# Holding a Greasy Strand Face Beside a Charged Loop: Nanobody Lessons on a DUF4440 Domain

## The site and the starting contacts

How does a binder cover a patch that is oily in the middle and charged at its edge? The target here is a DUF4440 domain-containing protein from Enterococcus rotai, and the sequence shown may be one domain of it. The site combines a strand surface rich in leucine, valine and phenylalanine with a loop that carries charge and exposed backbone. Greasy side chains suit the first part, while the second calls for hydrogen bonds and matched charges.

Target sequence: MIKQELVTLELKIQQEDVRSDKKQLAQLVHDNYLEFGRSGKVWKKADLLVSDQKIPQLHIQSSEFSVQKVGERSYLVSYLTTEKETGKQTNRCSLWVKEENAWQLLFHEGNDFIEEDKS

The binder is a nanobody of 116 residues, numbered here sequentially along the chain.

Starting sequence: QVQLVESGGGLVQPGGRLRLSCAASGFDFEKTFFQWYRQSPGTERELVAAIFFQGQYTDYGDSVKGRFTISRDNAKTTVYLEMNSLKPEDTATYYCSAVNRASFYWGRGTQVTVSS

Folding the sequences together gives this model.
Amino acid sequence: MIKQELVTLELKIQQEDVRSDKKQLAQLVHDNYLEFGRSGKVWKKADLLVSDQKIPQLHIQSSEFSVQKVGERSYLVSYLTTEKETGKQTNRCSLWVKEENAWQLLFHEGNDFIEEDKS
Amino acid sequence: QVQLVESGGGLVQPGGRLRLSCAASGFDFEKTFFQWYRQSPGTERELVAAIFFQGQYTDYGDSVKGRFTISRDNAKTTVYLEMNSLKPEDTATYYCSAVNRASFYWGRGTQVTVSS
């Protein structure tokens, strides 16, 4: 089922070993990737791939997944994360598109791949 | 207050063309994803086309691919659907939809009728 596949991919891209592997990340992330930061900054695929900074590992639990078709090959994945240490909850939204052979992440808002707001 | 207003629908002969417009107000247009849907009586809403924030990514339903083109004009805060080679099965109410921060917004729709 597409829902199960996309939920699995969303959870996979959260893993430290995937997020730290630039080759694996480049395969999972669409060339036109956009991420909206809290300050209004827009982050792109190149920002993920050129950074030498370790991506922070968050101890989060993902729940309440919703998958909505928004294009013939495009799906919006919405979910809730709860940070284990603090109980802080964040609403998250990802756009996955299927290019000919593989699902790729086109958009994310919420838990940024690039550390923007540590304070 | 957000609003989506469709226009450009009408009656056209098979093989004809129309251009639909969707005027969007109250949105942060550059951070908003847009879609066209259509619905005939007695059917579920069908996705027709989608366009990403900056227009570099578009997605089309298989039945309209190659005949319809979605586009956006950020300066006019307007989304378009260029419809070519129209067929009777394209007859439907066409709805503009906006997606911002995972929230969906809908226009009232515009009727397209393709008939001899």

Both the structures and the binding outcomes in these notes are computed, not measured, so whether any of these designs really binds is unknown.

In the starting model, binder residues F52, F53 and Y57 of CDR2 cover the target's strands, and F33 of CDR1 and F104 of CDR3 meet target V70. Binder D59 handles the charged loop, with hydrogen bonds to target E72, R73 and S74 and a salt bridge to R73. At the far side, binder R101 pairs with target E109. Each variant below is compared with the parent sequence, meaning the best design so far.

## CDR2 aromatics over the strands

The first variant carries F52Y and Y57R. The affinity predicted for this pair of substitutions trails that of the parent sequence by a wide margin, so the parent stays. Before the change, F52 rests against target L95 and L106, and Y57 against H30, V97 and L106. The model gives no reliable placement for the new side chains. One plausible reason is that both substitutions bring polarity or charge to a largely greasy surface, but the pair cannot be separated.

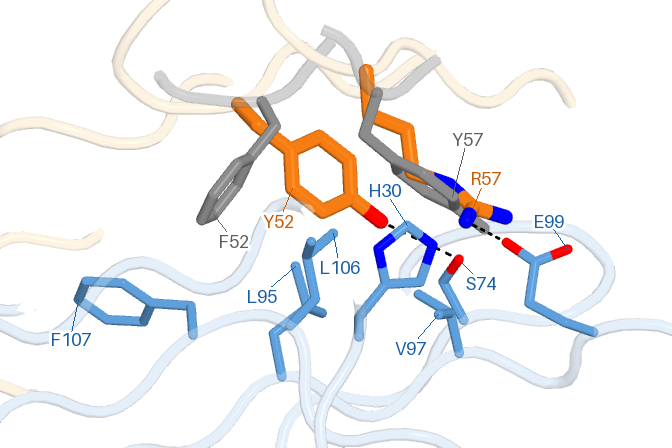
Close-up of F52Y and Y57R, with old side chains in gray, new ones in orange and target residues, including L95, V97, E99 and L106, in blue. Here and below, any dashes link polar atoms that lie close in one sampled model; the description keeps to bonds found in a majority of the models.

The next variant carries A50T and F53I. This binder is predicted to be about on par with the parent sequence, which is kept. I53 covers the same target residues as F53 did: L34, F36 and F107. T50 gains a hydrogen bond to the backbone of target V70, where A50 has only slight contact. Isoleucine is still bulky and nonpolar, which may be why the strand contacts survive.

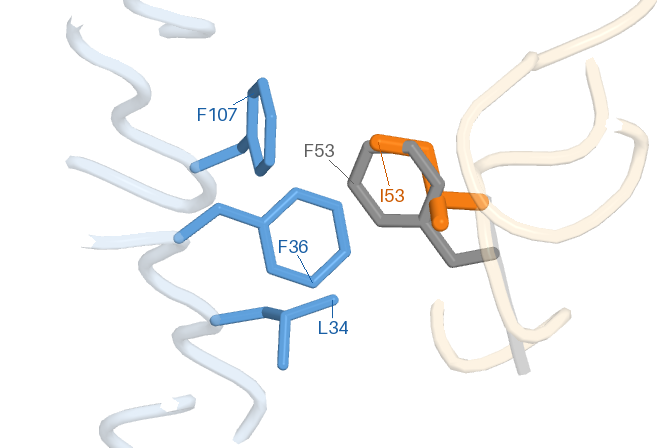
Close-up of F53I beside target residues L34, F36 and F107.

## CDR1 and CDR3 around F36 and E109

Now consider K31L with A102Y. The sequence containing both is predicted to bind the target far more loosely, and the parent sequence stands. L31 still lies against target F36, as K31 does. Residue 102 moves from target C93 to N91, and F33 gains F107. Meanwhile L47 and F104 lose V70, and D62 loses E72. The larger tyrosine may disturb its surroundings, though K31L changes at the same time.

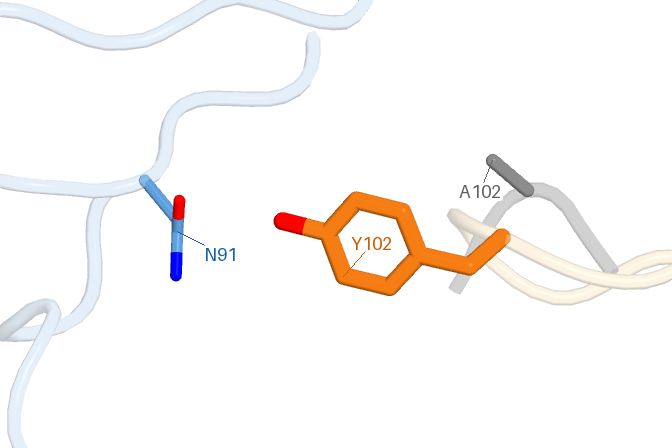
Close-up of A102Y near target N91, with the old binder laid onto the new pose.

A four-part variant combines K31L, F33L, F52Y and F104Y. Its interface with the target is modelled as far less stable, and the parent sequence is retained. In the parent, K31 touches target F36, F33 touches V70, F52 touches L95 and L106, and F104 touches Q68, V70 and L76. None of the four replacements is placed with confidence. Both tyrosines add a polar group where phenylalanine met mostly greasy residues, a possible but unproven cause.

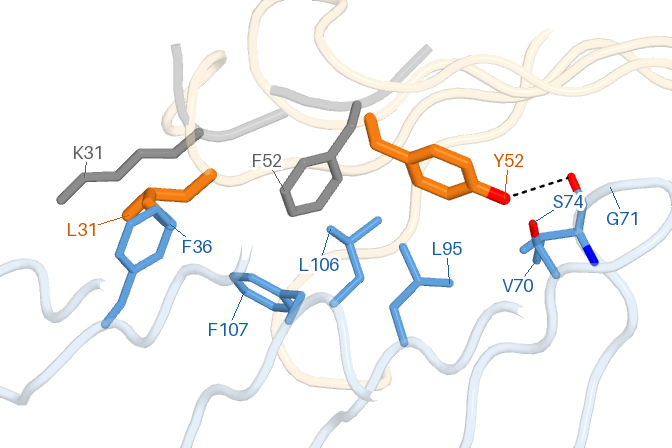
Close-up of K31L and F52Y, with target residues including F36, V70, L95 and L106.

Next come K31R and R101L together. The binder with these substitutions is expected to hold the target more avidly than the parent sequence, and it becomes the new parent. R31 keeps the contact with target F36 and adds a salt bridge to E109. That acid was previously paired with R101; L101 now has only marginal contact with it. Y57 also gains contact with target E99. Perhaps one well-placed positive charge is enough for E109, but the two substitutions are not tested apart.

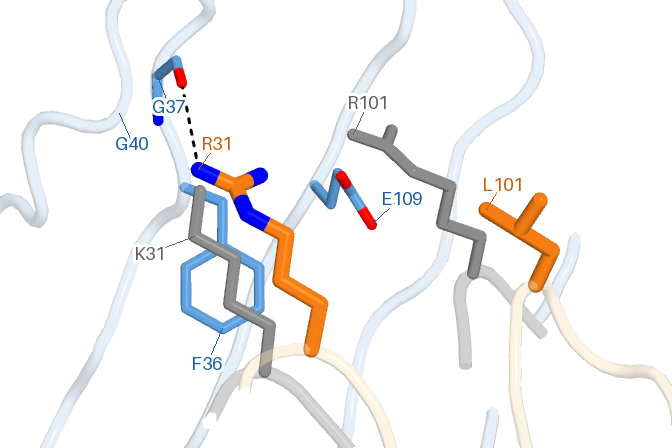
Close-up of K31R and R101L around target residues F36 and E109.

## The E72–S74 loop and its neighbours

This variant pairs D59G with F104K. The predicted affinity falls far below that of the parent sequence, which carries on unchanged. D59 contacts target G71 and E72 and forms hydrogen bonds to the backbone of E72, R73 and S74 and to the S74 side chain. F104 lies on Q68 and V70. Glycine has no side chain with which to replace the aspartate's bonds, and lysine puts a charge where a greasy ring sat. Either loss could matter, and the model does not place the new residues reliably.

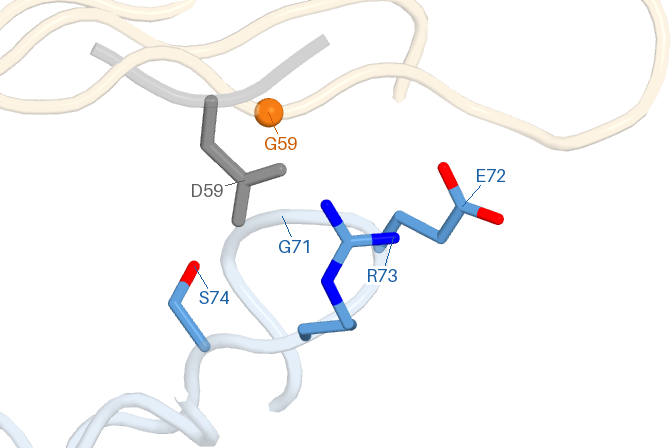
Close-up of D59G at target residues G71, E72, R73 and S74.

R31K and F52Y come next. This binder is likely much looser than the parent sequence, according to the predictions, so the parent remains. R31 had touched target F36 and bridged to E109; F52 had covered V70, S74, L95 and L106. Neither new side chain has a dependable position. R31K keeps the positive charge, so the polar hydroxyl of Y52 is a reasonable suspect, though not an isolated one.

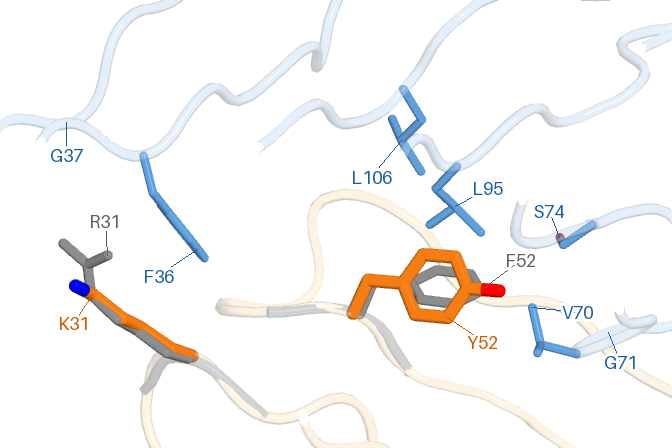
Close-up of R31K and F52Y near target residues F36, V70, L95 and L106, with the variant laid onto the earlier design's pose.

Y57N and D59Y change two nearby CDR2 positions. The sequence containing them is predicted to bind far more loosely, and the parent sequence is not replaced. Y57 covers target H30, V97, E99 and L106 and hydrogen-bonds to E99, while D59 holds the E72–S74 loop. The modelled pose is too uncertain to show what succeeds them. The swap removes an aromatic ring at one position and a negative charge at the other, and both may count.

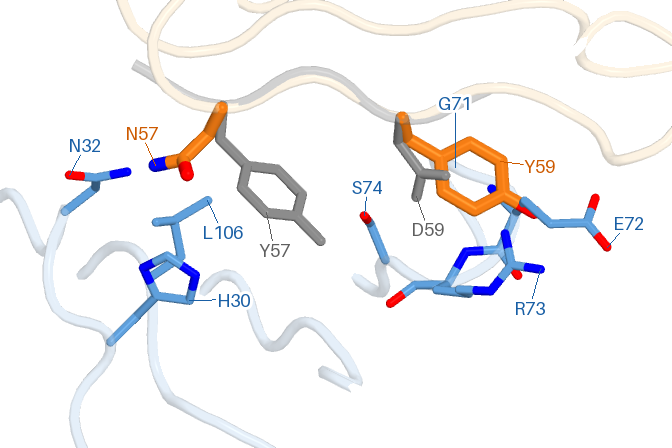
Close-up of Y57N and D59Y at target residues H30, E72, R73, S74 and L106, with the variant laid onto the earlier design's pose.

## Across CDR1, CDR2 and CDR3

R31Y, L101M, A102L and F104M are introduced together. The resulting interface is predicted to be far less stable, leaving the parent sequence in place. R31 supplies the salt bridge to target E109, and F104 covers Q68 and V70; L101 and A102 make only slight contacts. Tyrosine cannot supply arginine's positive charge, which is one likely cost among four changes. The new contacts remain unresolved.

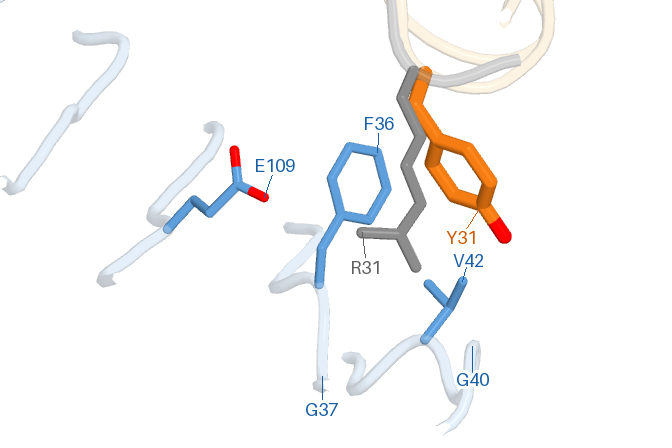
Close-up of R31Y near target residues F36, V42 and E109, with the variant laid onto the earlier design's pose.

Another four-part variant has F53W, D59N, A102V and F104L. It should bind the target far less avidly than the parent sequence, by prediction, and is set aside. F53 lies on target F36 and F107, F104 on Q68 and V70, and D59 bonds to the E72–S74 loop. Asparagine is close to aspartate in size but lacks its charge, so charge may matter at 59. With no trustworthy placement, the contacts cannot confirm this or divide the blame.

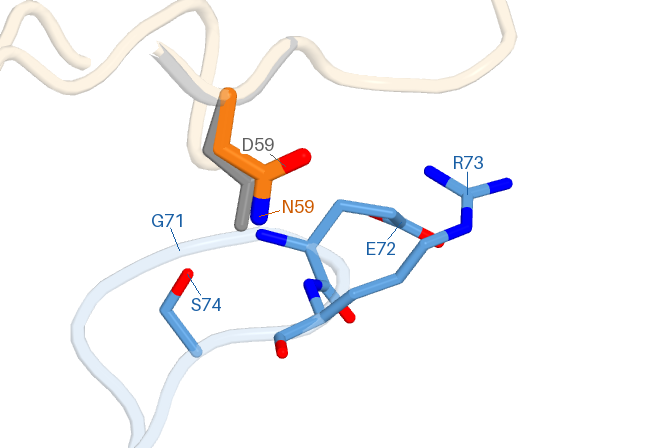
Close-up of D59N at target residues G71, E72, R73 and S74, with the variant laid onto the earlier design's pose.

Consider Q35L with F52T. The predicted affinity trails that of the parent sequence by a large margin, and the parent is kept. The side chain of Q35 hydrogen-bonds to the backbone of target V70, while F52 covers V70, S74, L95 and L106. Leucine cannot make that hydrogen bond, and threonine offers far less greasy surface than phenylalanine. Both are plausible costs, though the model leaves the new arrangement unclear.

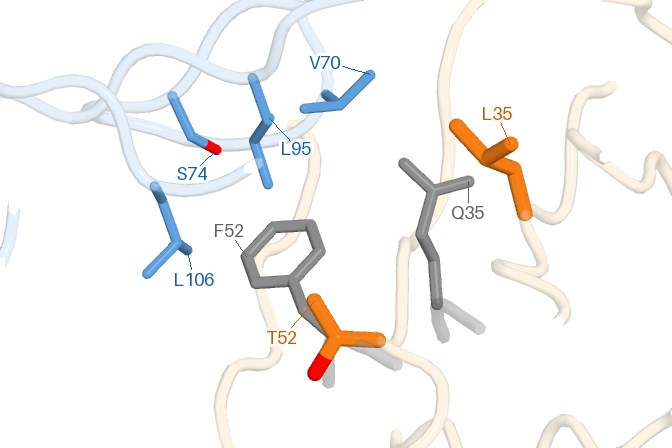
Close-up of Q35L and F52T with target residues V70, S74, L95 and L106.

F52S and D59S place serine at two CDR2 positions. The binder is likely far looser than the parent sequence, on the computed ranking, and the parent persists. F52 loses its large ring over target V70, S74, L95 and L106, and D59 loses its charge beside the E72–S74 loop. Serine is small and neutral, a poor match for either role by inference. No confident new contacts are available to weigh the two.

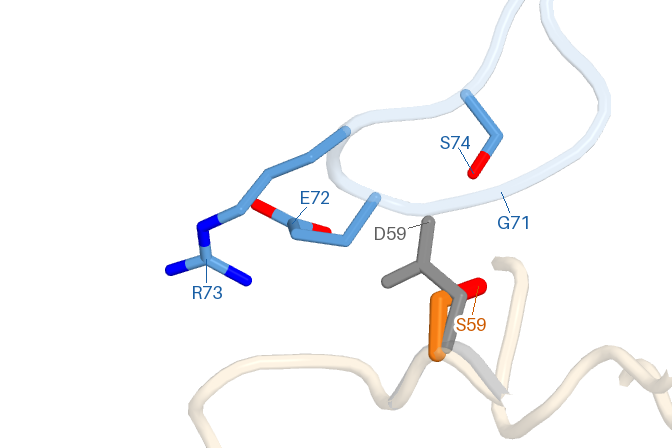
Close-up of D59S at target residues G71, E72, R73 and S74, with the variant laid onto the earlier design's pose.

T32A and F53S form the next pair. The sequence containing them is predicted to bind the target more loosely, a plain loss rather than a large one, and the parent sequence holds. Residue 32 has no lasting target contact before or after. F53, however, lies on target F36 and F107, whereas S53 only grazes L34. The hydrogen bond from Q35 to V70's backbone also disappears. Lost greasy surface at 53 is the likelier explanation.

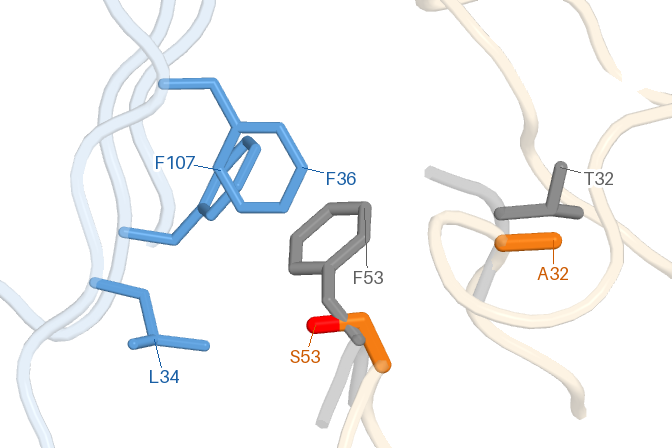
Close-up of T32A and F53S with target residues L34, F36 and F107.

Q35M, F53Y, Y57G and L101Y follow as a group. The interface is modelled as far less stable, and the parent sequence survives. M35 touches target V70 but loses the hydrogen bond to its backbone. Y53 keeps F36 and F107 and adds L34; Y101 gains contact and a backbone hydrogen bond with E109. Against this, G57 abandons H30, V97, E99 and L106, and R31 loses its salt bridge to E109. The new contacts apparently do not compensate for those losses.

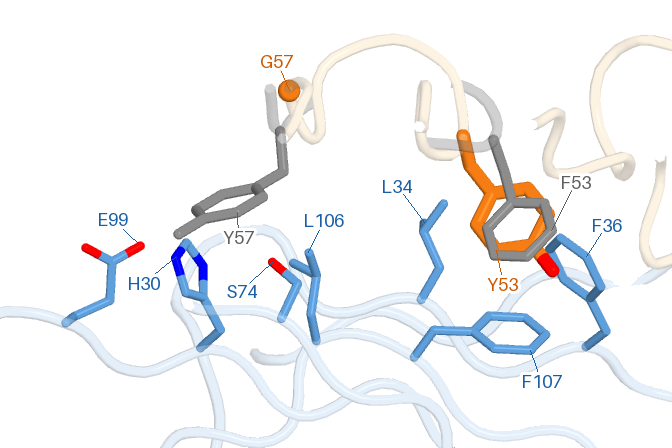
Close-up of F53Y and Y57G with target residues including H30, F36, E99, L106 and F107.

## The CDR2 rim and its surroundings

E30S, Q56N, Y57F and T58L are combined next. This binder is expected to hold the target more avidly than the parent sequence and takes its place. N56 keeps the backbone hydrogen bond to target N32 and adds one from its side chain to N32's backbone. F57 still covers V97, E99 and L106 but gives up the hydrogen bond to E99 and the contact with H30. L58 grazes R73, S30 still brushes F36, and D62 loses a salt bridge to R73. The extra bond at 56 may help, but credit cannot be assigned within the group.

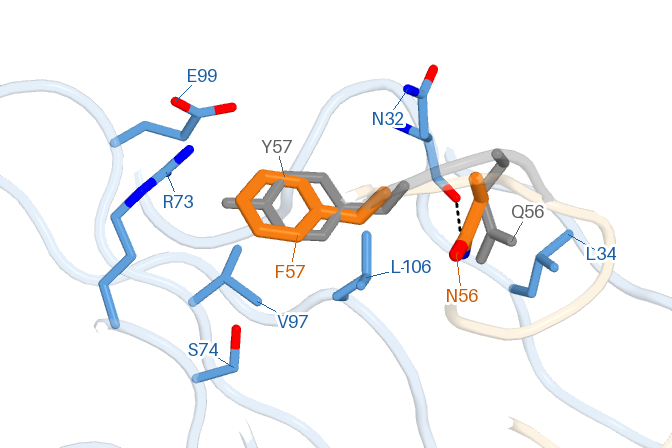
Close-up of Q56N and Y57F with target residues including N32, L34, V97, E99 and L106.

T32A now appears with F57Y. The predicted affinity exceeds that of the parent sequence, and this variant is carried forward. Y57 regains target H30 and the hydrogen bond to E99, which phenylalanine, lacking a hydroxyl, cannot make. D59 gains a salt bridge to R73, and F33 and F53 each gain L95, while D62 loses contact with E72. A32 still has no steady contact, so Y57 is the more visible contributor, though not an isolated one.

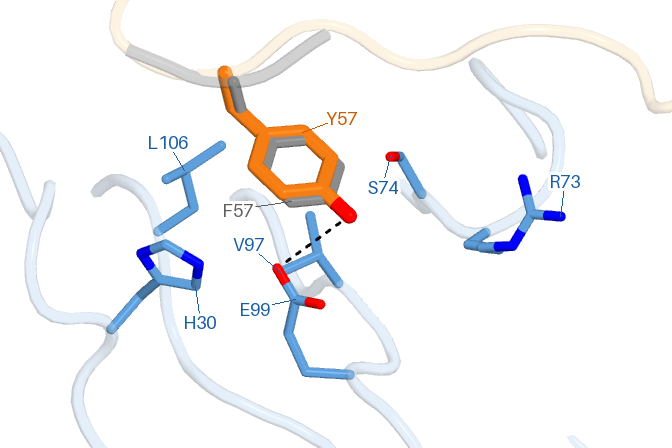
Close-up of F57Y with target residues including H30, V97, E99 and L106.

F53L and F104L both exchange phenylalanine for leucine. The binder is likely much looser than the parent sequence, by prediction, so the parent is unchanged. L53 still covers target F36 and F107, exchanging L95 for L34, but L104 only brushes Q68 and loses V70. F33 and Q35 also lose their V70 contacts. Leucine is greasy but smaller and not aromatic, and at 104 it may fill the space poorly.

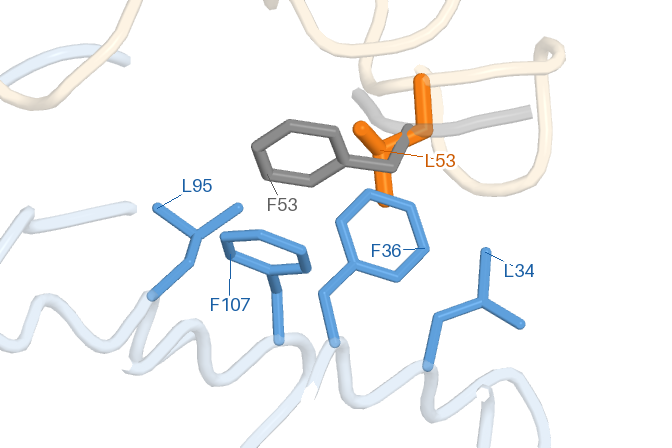
Close-up of F53L with target residues L34, F36, L95 and F107.

The best design overall is therefore the T32A and F57Y variant. Relative to the start it carries E30S, K31R, T32A, Q56N, T58L and R101L, with Y57 back at its original identity. Its predicted binding is far stronger than that of the starting sequence, and its modelled interface is confident.

Final sequence: QVQLVESGGGLVQPGGRLRLSCAASGFDFSRAFFQWYRQSPGTERELVAAIFFQGNYLDYGDSVKGRFTISRDNAKTTVYLEMNSLKPEDTATYYCSAVNLASFYWGRGTQVTVSS

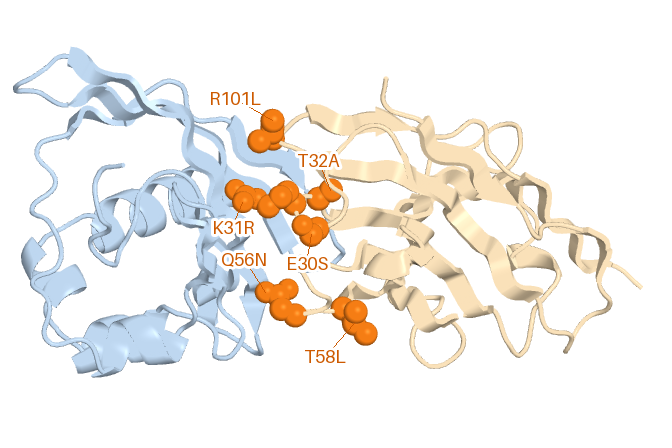
The whole final complex, with the target in pale blue, the binder in pale orange and side chains that differ from the start as orange spheres.

## What this target wants from a binder

The predictions favor large, greasy side chains over the strands. Phenylalanine at 52 covers target V70, S74, L95 and L106, and every variant with tyrosine, threonine or serine there ranks far lower, always alongside other changes. Phenylalanine at 104 shows the same pattern against tyrosine, lysine, methionine and leucine. Position 53 seems more forgiving: isoleucine, paired with A50T, holds level, but serine is a poor choice.

At the charged loop, they favor aspartate at 59, which bonds to E72, R73 and S74. Glycine, tyrosine, asparagine and serine all appear in much weaker variants, again never alone. Glutamine at 35 is worth keeping for its hydrogen bond to V70's backbone, and tyrosine at 57 for combining greasy contact with a hydrogen bond to E99.

For E109, the favored arrangement is arginine at 31 with leucine at 101, tested only as a pair. Asparagine at 56 suits N32 in the best model, though its own contribution is unknown. Position 102 is safest left as alanine, since tyrosine, leucine and valine appear only in much weaker combinations. Above all, the predictions advise against putting polar or small residues on the greasy strands, or removing the negative charge that faces the loop.